Side-chain changes in a nanobody directed at a bacterial DUF86 protein

The target is a bacterial DUF86 domain-containing protein: MPRDWRIRRSDIIEACERAMGYVKDVDFTAFQADAMRQDAVVRCIEIIGEAARHMPEDARALFPDVSWEDVVGMRNLLAHEYFGVDLTIVWTTVQEDLPALARSLREK

The starting nanobody, numbered sequentially along its chain, is: EVQLVESGGGLVQTGDSLRLSCAASGSTSRIRSMAWFRQAPGKQRELVARVNGAGITKYADFAKVRFTISRDTAKQTVYLQMSSLRPEDTAVYYCAVVLSYRWYWGQGTQVTVSS

Co-folded model of the target and the binder:
């Protein structure tokens, strides 16, 4: 019954695409000034982590190059231990990491 | 793009020690973690140990006592010190790094432990 994992995979891909869309035609300076946009992007990243947490082990094995432990913890990886969310890390995640993750998940 | 160069594998006897090393080059600034995996004939690839940028380590149960992972961040090099080697440690050992939430793999180095 692996149909459920395909829903989770789609949730991850769609959240990646939404986050990328929220920063389309936006530079980092504008991103830093827009708390609503920041919150929207972080919410997408929370959705990615939650959906990944529900991926069963046999489905994860279909994507052996994805670091599932890190994807599950993606929201936590946006922050310094003492200083909260780092907007540079959020920005780099959405610009570089989310496109690569979505691409890896589509190829299967 | 990251390239991984492993070294230090070979044929040793039960009880021997061996030190593996792996140098990462290319786009290394965003490497989150470095790790060693191994794959014995007919078995799945399995984590041996990993270390993140803060130096926090994680070991598989079989490795906790006998193996030590360490990282030289300035050289982007990861090491695996293996002690008290046993025939069941025979495997191809792969260096791996996490970049962009993905594992990137070295070509592997053979470790063979004879009885």
């Amino acid at each position: 019954m692996p149909r459920d994992w395909r829903i989770r995979r789609s949730d991850i891909i769609e959240a990646c695409e939404r986050a990328m869309g929220y920063v389309k035609d936006v530079d980092f300076t504008a991103f830093q000034a827009d708390a609503m946009r920041q919150d929207a992007v972080v919410r997408c990243i929370e959705i990615i982590g939650e959906a990944a947490r529900h991926m069963p082990e046999d489905a994860r094995a279909l994507f052996p190059d994805v670091s599932w432990e890190d994807v599950v913890g993606m929201r936590n990886l946006l922050a310094h231990e003492y200083f909260g969310v780092d907007l540079t890390i959020v920005w780099t995640t959405v610009q570089e990491d989310l496109p690569a993750l979505a691409r890896s998940l589509r190829e299967k | 793009e990251v390239q991984l160069v492993e070294s230090g594998g070979g044929l040793v006897q039960t009880g021997d020690s061996l030190r593996l090393s792996c140098a990462a080059s290319g786009s290394t600034s965003r490497i989150r973690s470095m790790a060693w995996f191994r794959q014995a004939p007919g078995k799945q690839r399995e984590l041996v140990a990993r270390v993140n940028g803060a130096g926090i380590t994680k070991y598989a149960d079989f490795a906790k006592v006998r193996f030590t992972i360490s990282r030289d961040t300035a050289k982007q090099t990861v090491y695996l010190q293996m002690s008290s080697l046993r025939p069941e440690d025979t495997a191809v050992y792969y260096c791996a790094v996490v970049l962009s939430y993905r594992w990137y793999w070295g070509q592997g180095t053979q470790v063979t432990v004879s009885s």

All structures described here, and all verdicts on whether a change strengthens, weakens or maintains binding, are computed rather than measured.

The first design makes the changes Gly53Ser + Tyr101Phe in the nanobody. Gly53, in CDR2, has no stable contact with the target, whereas Tyr101, in CDR3, forms a backbone hydrogen bond with target Ser67 and lies against Asp70, Val71, Met74, Leu77 and Asp97. Computed binding goes down, so the starting nanobody remains the incumbent, the best design so far. Ser53 finds no partner, and Phe101 keeps most of the tyrosine's contacts but exchanges target Leu77 for Leu101. The lost hydroxyl may matter, although neither change is tested alone.

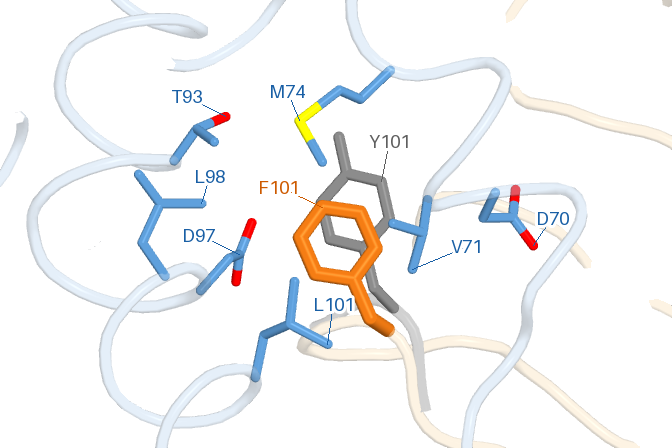
Tyr101Phe, with the old side chain in gray, the new one in orange and target residues, including Asp70, Val71, Met74 and Asp97, in blue. Only one of the repeated predictions is pictured each time, with dashes for its possible hydrogen bonds; the discussion ignores those that don't recur across predictions.

Arg32Asp reverses the charge of a CDR1 residue that rests on target Leu77. Computed binding goes down sharply. Asp32 lies near target Asp70, the nanobody shifts, and its Arg102 loses a salt bridge to target Asp65. Repulsion between the neighbouring carboxylates probably disturbs the wider interface.

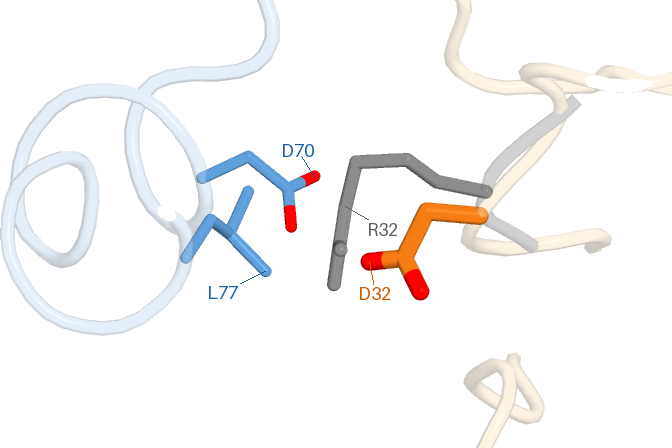
Arg32Asp beside target Asp70 and Leu77.

Arg32Asp + Arg50Lys again replaces the arginine on target Leu77 and also alters Arg50 in CDR2, which forms salt bridges with target Glu69 and Asp70. The pair sends computed binding far down. Asp32 again approaches target Asp70, Lys50 reaches only Glu69, and nanobody Lys58 loses its bridge to that glutamate. The repulsion at position 32 could suffice to explain the loss.

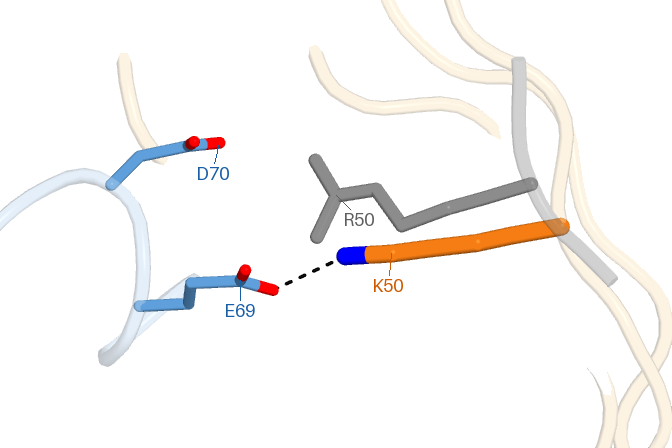
Arg50Lys, from the paired changes, with target Glu69 and Asp70.

In Arg30Phe + Arg102Ile, hydrophobic residues replace two arginines. Arg30, in CDR1, touches target Thr92 and pairs with Glu96 and Asp97, while Arg102, in CDR3, pairs with target Asp65 and hydrogen-bonds to Ser104. Computed binding goes down. Phe30 makes no lasting contact, whereas Ile102 settles against target Asp65 and Val66, and nanobody Trp103 gains packing against Asp65. Losing the salt bridges at position 30 is a plausible cause, but the design does not isolate it.

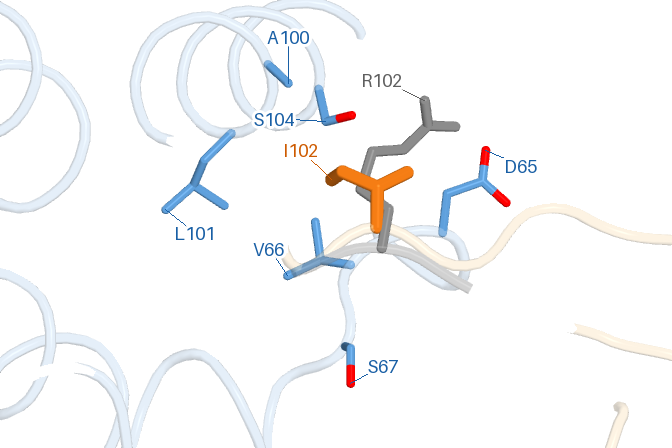
Arg102Ile among target Asp65, Val66, Ala100 and Ser104.

Arg50Lys is next made alone, shortening the side chain that spans target Glu69 and Asp70. Computed binding is essentially unchanged, and the incumbent stays. Lys50 pairs with Glu69 only, which suggests that the bridge to Asp70 is dispensable and that Asp32 drove the loss in the earlier combination.

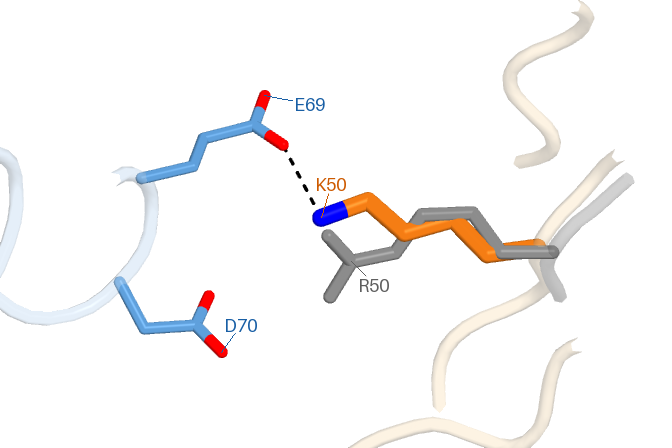
Arg50Lys alone, with target Glu69 and Asp70.

Ser100Gly removes a CDR3 side chain that touches and hydrogen-bonds to target Asp97. Computed binding goes up, and this design becomes the incumbent. Gly100 only grazes Asp97, while nanobody Arg102 gains contact with target Ala100. Glycine's small size and backbone freedom may let the loop settle in a way that outweighs the lost hydrogen bond.

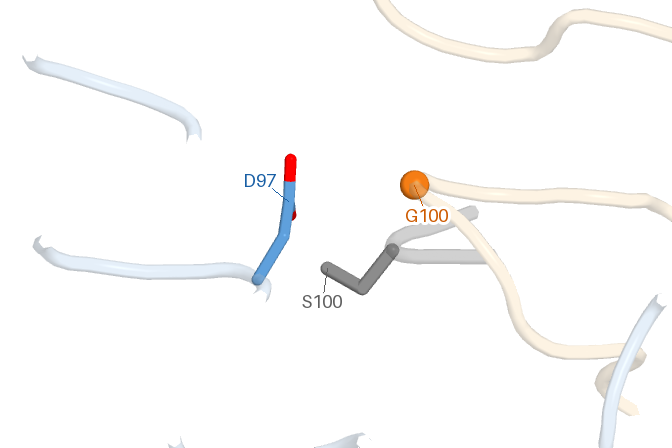
Ser100Gly next to target Asp97.

With Gly100 retained, the next design is Ala54Leu + Arg102Leu. Ala54, in CDR2, has no regular partner, and Arg102 engages target Asp65, Ala100 and Ser104. Computed binding goes up, and both changes are carried forward. Leu54 likewise has no steady contact, while Leu102 gives up the polar bonds and lies against target Val66, Ala100 and Ser104. This largely nonpolar patch plausibly suits leucine, though a contribution from Leu54 cannot be excluded.

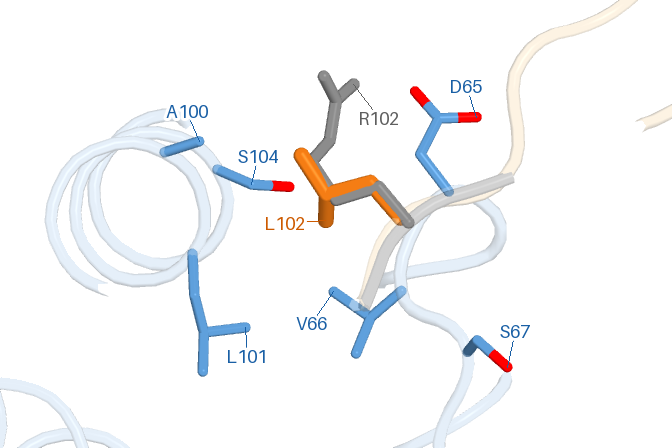
Arg102Leu with target Asp65, Val66, Ala100 and Ser104.

Tyr101Asn puts a small amide in place of the ring that covers target Asp70, Val71, Met74, Leu77 and Asp97. Relative to the incumbent, computed binding goes down. Asn101 preserves the backbone bond to target Ser67 but packs only against Val71, so it appears too small to fill the site.

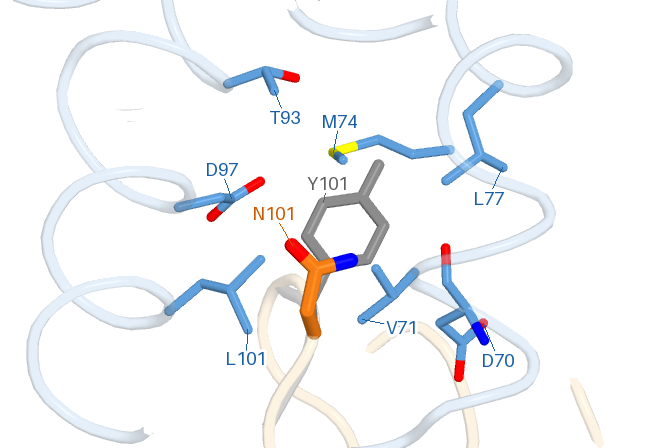
Tyr101Asn amid target Asp70, Val71, Met74, Leu77 and Asp97.

Gly100Leu + Tyr101Trp enlarges both the glycine skimming target Asp97 and the tyrosine seated on the surface around Val71 and Met74. Computed binding goes down steeply. The nanobody cannot be placed reliably, so its new contacts are unknown. Crowding is a reasonable guess, but it cannot be assigned to either change.

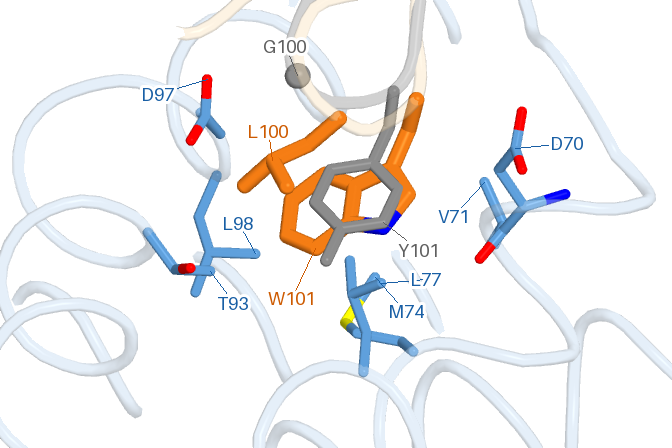
Gly100Leu + Tyr101Trp with target Val71, Met74, Leu77 and Asp97.

Tyr101Arg brings a positive charge to the position that touches target Asp70 and Asp97 as well as Val71, Met74 and Leu77. Here computed binding goes down by a wide margin, and no dependable model of the complex emerges. Despite the nearby acids, a flexible, charged chain is presumably a poor substitute for a ring on these nonpolar residues.

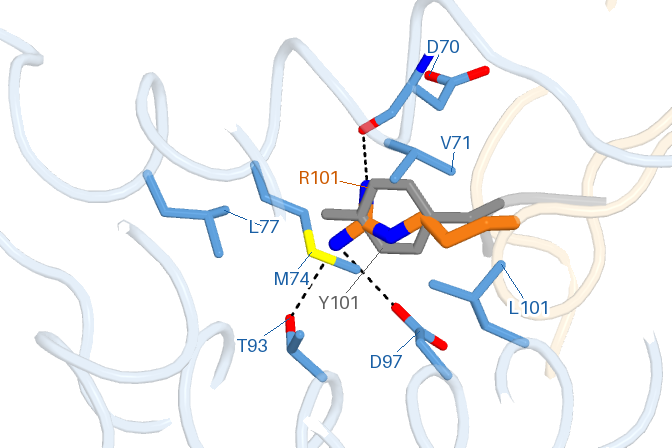
Tyr101Arg with target Asp70, Val71, Met74 and Asp97.

Arg30Lys conserves the charge of the CDR1 residue that contacts target Thr92, Glu96 and Asp97. Computed binding holds about level, and the change is not adopted. Lys30 keeps only the salt bridge to Glu96, so a positive charge near these acids may matter more than arginine's full reach.

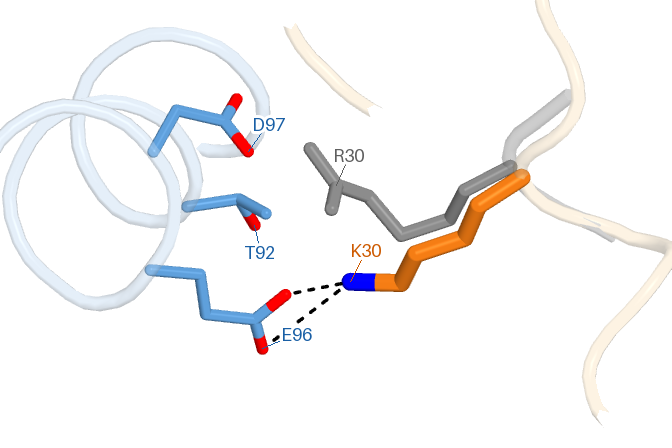
Arg30Lys facing target Thr92, Glu96 and Asp97.

Tyr101Met + Leu102Phe replaces the tyrosine lying across target Asp70, Val71, Met74, Leu77 and Asp97, and the leucine on Val66, Ala100 and Ser104. Computed binding goes down markedly. Met101 keeps the backbone bond but packs only against target Val71 and Met74. Phe102 adds target Asp65 and Leu101 to its contacts, while nanobody Trp103 loses its packing against Asp65. Poorer coverage at position 101, excess bulk at 102, or both could be responsible.

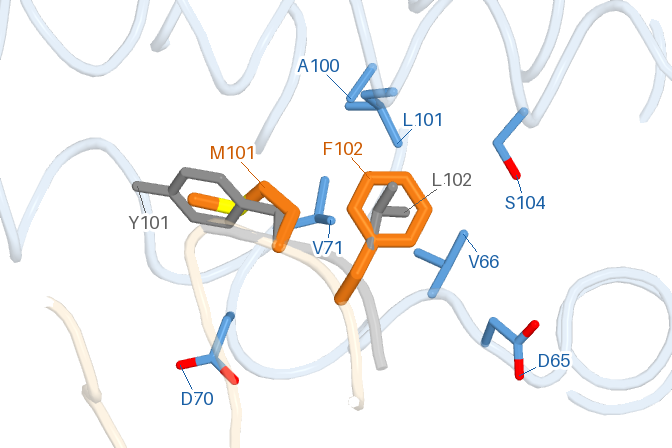
Tyr101Met + Leu102Phe with target Asp65, Val66, Val71 and Leu101.

Gly100Ala + Tyr101His adds a methyl group beside target Asp97 and substitutes a smaller, more polar ring for the one on Val71, Met74 and Leu77. Together they take computed binding a long way down. The predicted arrangement is too uncertain for contacts to explain the result or to separate the changes.

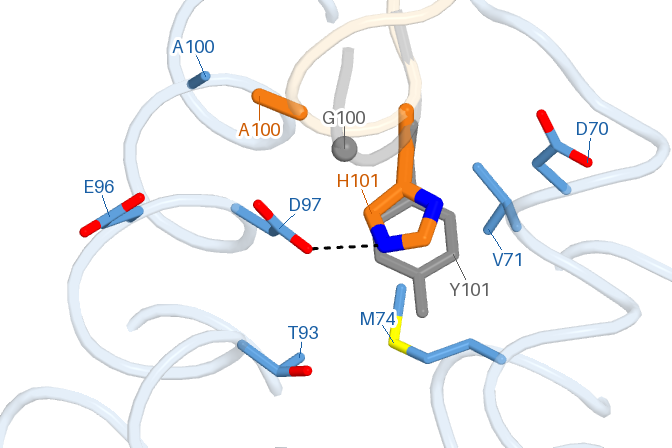
Gly100Ala + Tyr101His with target Asp70, Val71, Met74 and Asp97.

Arg32Ser trims the CDR1 arginine, which in the incumbent leans on target Asp70 and Leu77. Computed binding scarcely moves, and the incumbent is kept. Ser32 has no persistent contact, so the arginine seems to contribute little. The earlier penalty for aspartate therefore probably reflects the added negative charge.

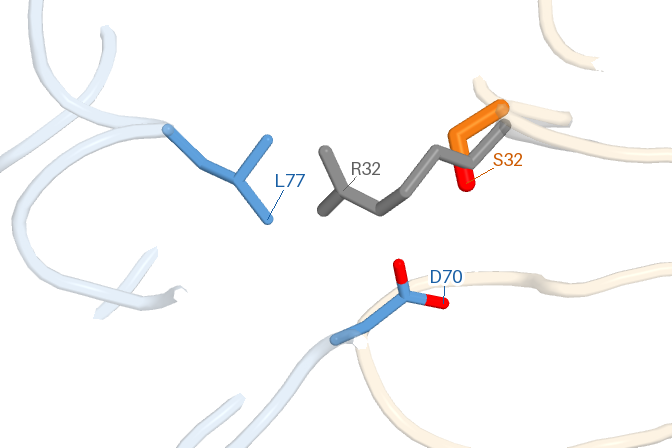
Arg32Ser near target Asp70 and Leu77.

Gly100Pro exchanges the glycine that brushes target Asp97 for a cyclic residue. Computed binding goes down greatly. Pro100 makes fuller contact with Asp97, but nanobody Arg32 parts from target Asp70. Proline's restricted backbone may prevent the loop conformation that glycine allows.

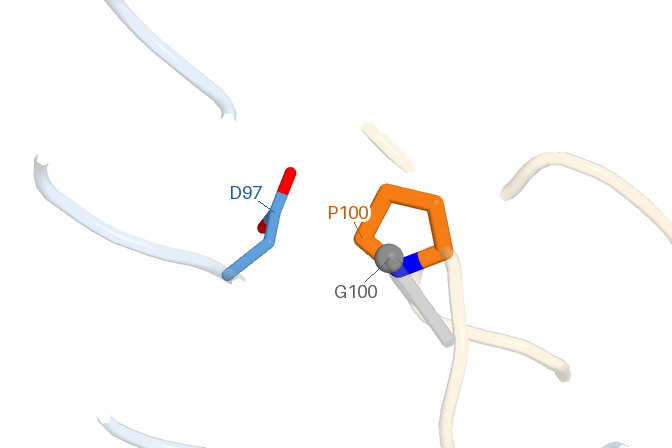
Gly100Pro beside target Asp97.

Lys58Arg alters the CDR2 residue that forms a salt bridge with target Glu69. There is no appreciable difference in computed binding, and lysine stays. Arg58 makes the same bridge, so its larger charged group apparently adds nothing.

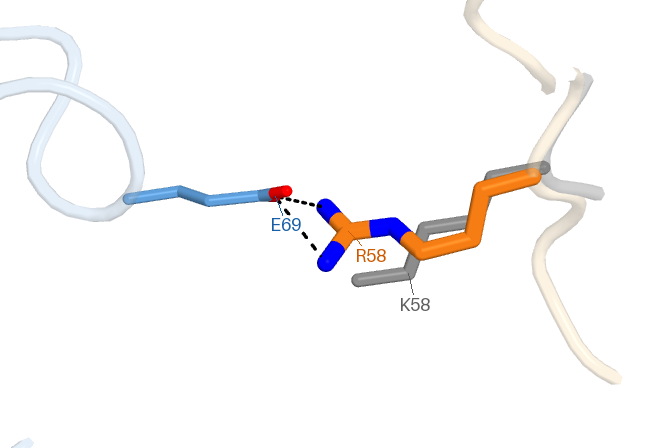
Lys58Arg opposite target Glu69.

Val98Leu lengthens a side chain near the start of CDR3 that sits against target Ser67. Computed binding goes up, making this the new incumbent. Leu98 has only slight contact with target Ser67 and Asp70. Elsewhere, nanobody Trp103 gains a hydrogen bond to target Ser67 but loses packing against Asp65, nanobody Lys58 packs against target Glu69, and nanobody Arg32 leaves target Asp70 and Leu77. Leucine's own contacts do not explain the gain, which may come from this readjustment.

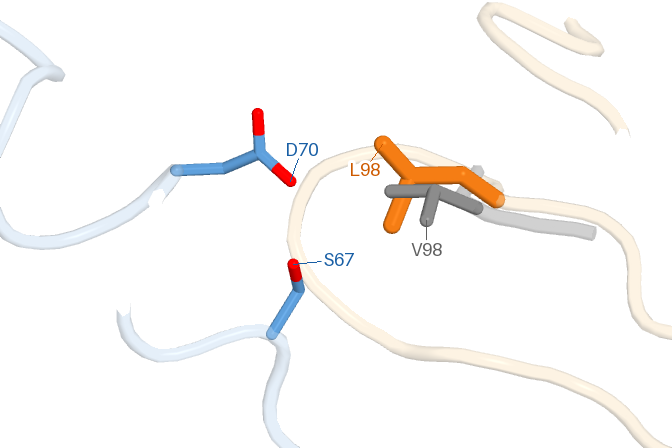
Val98Leu with target Ser67 and Asp70.

Lys58Glu reverses the charge of the lysine that now both touches and pairs with target Glu69. Computed binding remains about the same, and the incumbent stands. Glu58 lies near Glu69 with no salt bridge, and the contacts do not explain why this is tolerated.

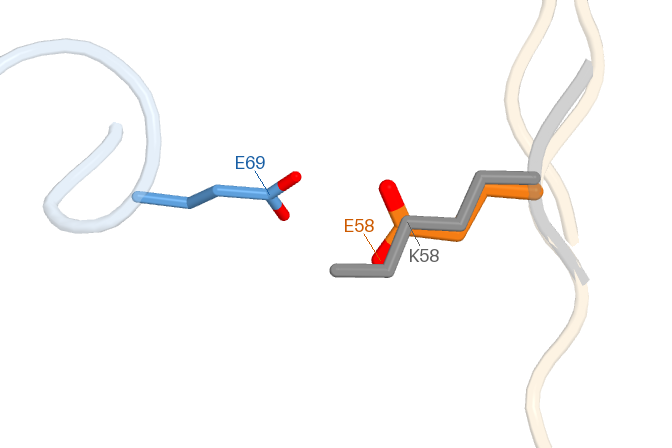
Lys58Glu beside target Glu69.

The best design overall is Ala54Leu + Val98Leu + Ser100Gly + Arg102Leu, whose computed binding is far above that of the starting nanobody and whose interface is predicted with confidence. Its sequence is: EVQLVESGGGLVQTGDSLRLSCAASGSTSRIRSMAWFRQAPGKQRELVARVNGLGITKYADFAKVRFTISRDTAKQTVYLQMSSLRPEDTAVYYCAVLLGYLWYWGQGTQVTVSS

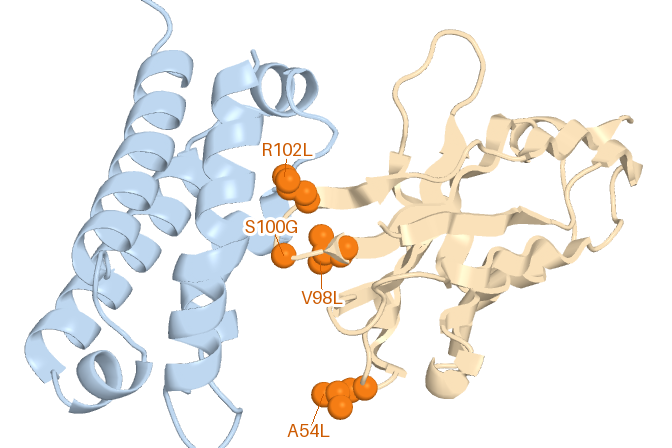
The final complex, with the target in pale blue, the nanobody in pale orange and the side chains that differ from the start as orange spheres.

The predictions favor a binder that grips this target chiefly through CDR3. Nanobody Tyr101 and Trp103 pair with the backbone of target Ser67 and Asp65, respectively, and framework Trp105 also hydrogen-bonds to Asp65, although neither tryptophan was varied. Position 101 is best served by tyrosine, covering target Val71, Met74 and Leu77, and every design that replaces it lowers computed binding. Around it, the preferred residues are glycine at 100, leucine at 98 and leucine at 102, the last supported only in combination with Leu54.

Outside CDR3, the predictions favor a positive side chain at nanobody position 30, facing target Glu96 and Asp97, and accept arginine or lysine at 50, facing Glu69. Position 58 tolerates either charge and position 32 tolerates serine, so a modelled contact is not always a needed one. The features to avoid are aspartate at 32, near target Asp70, proline at 100, and any of the tested substitutes for Tyr101.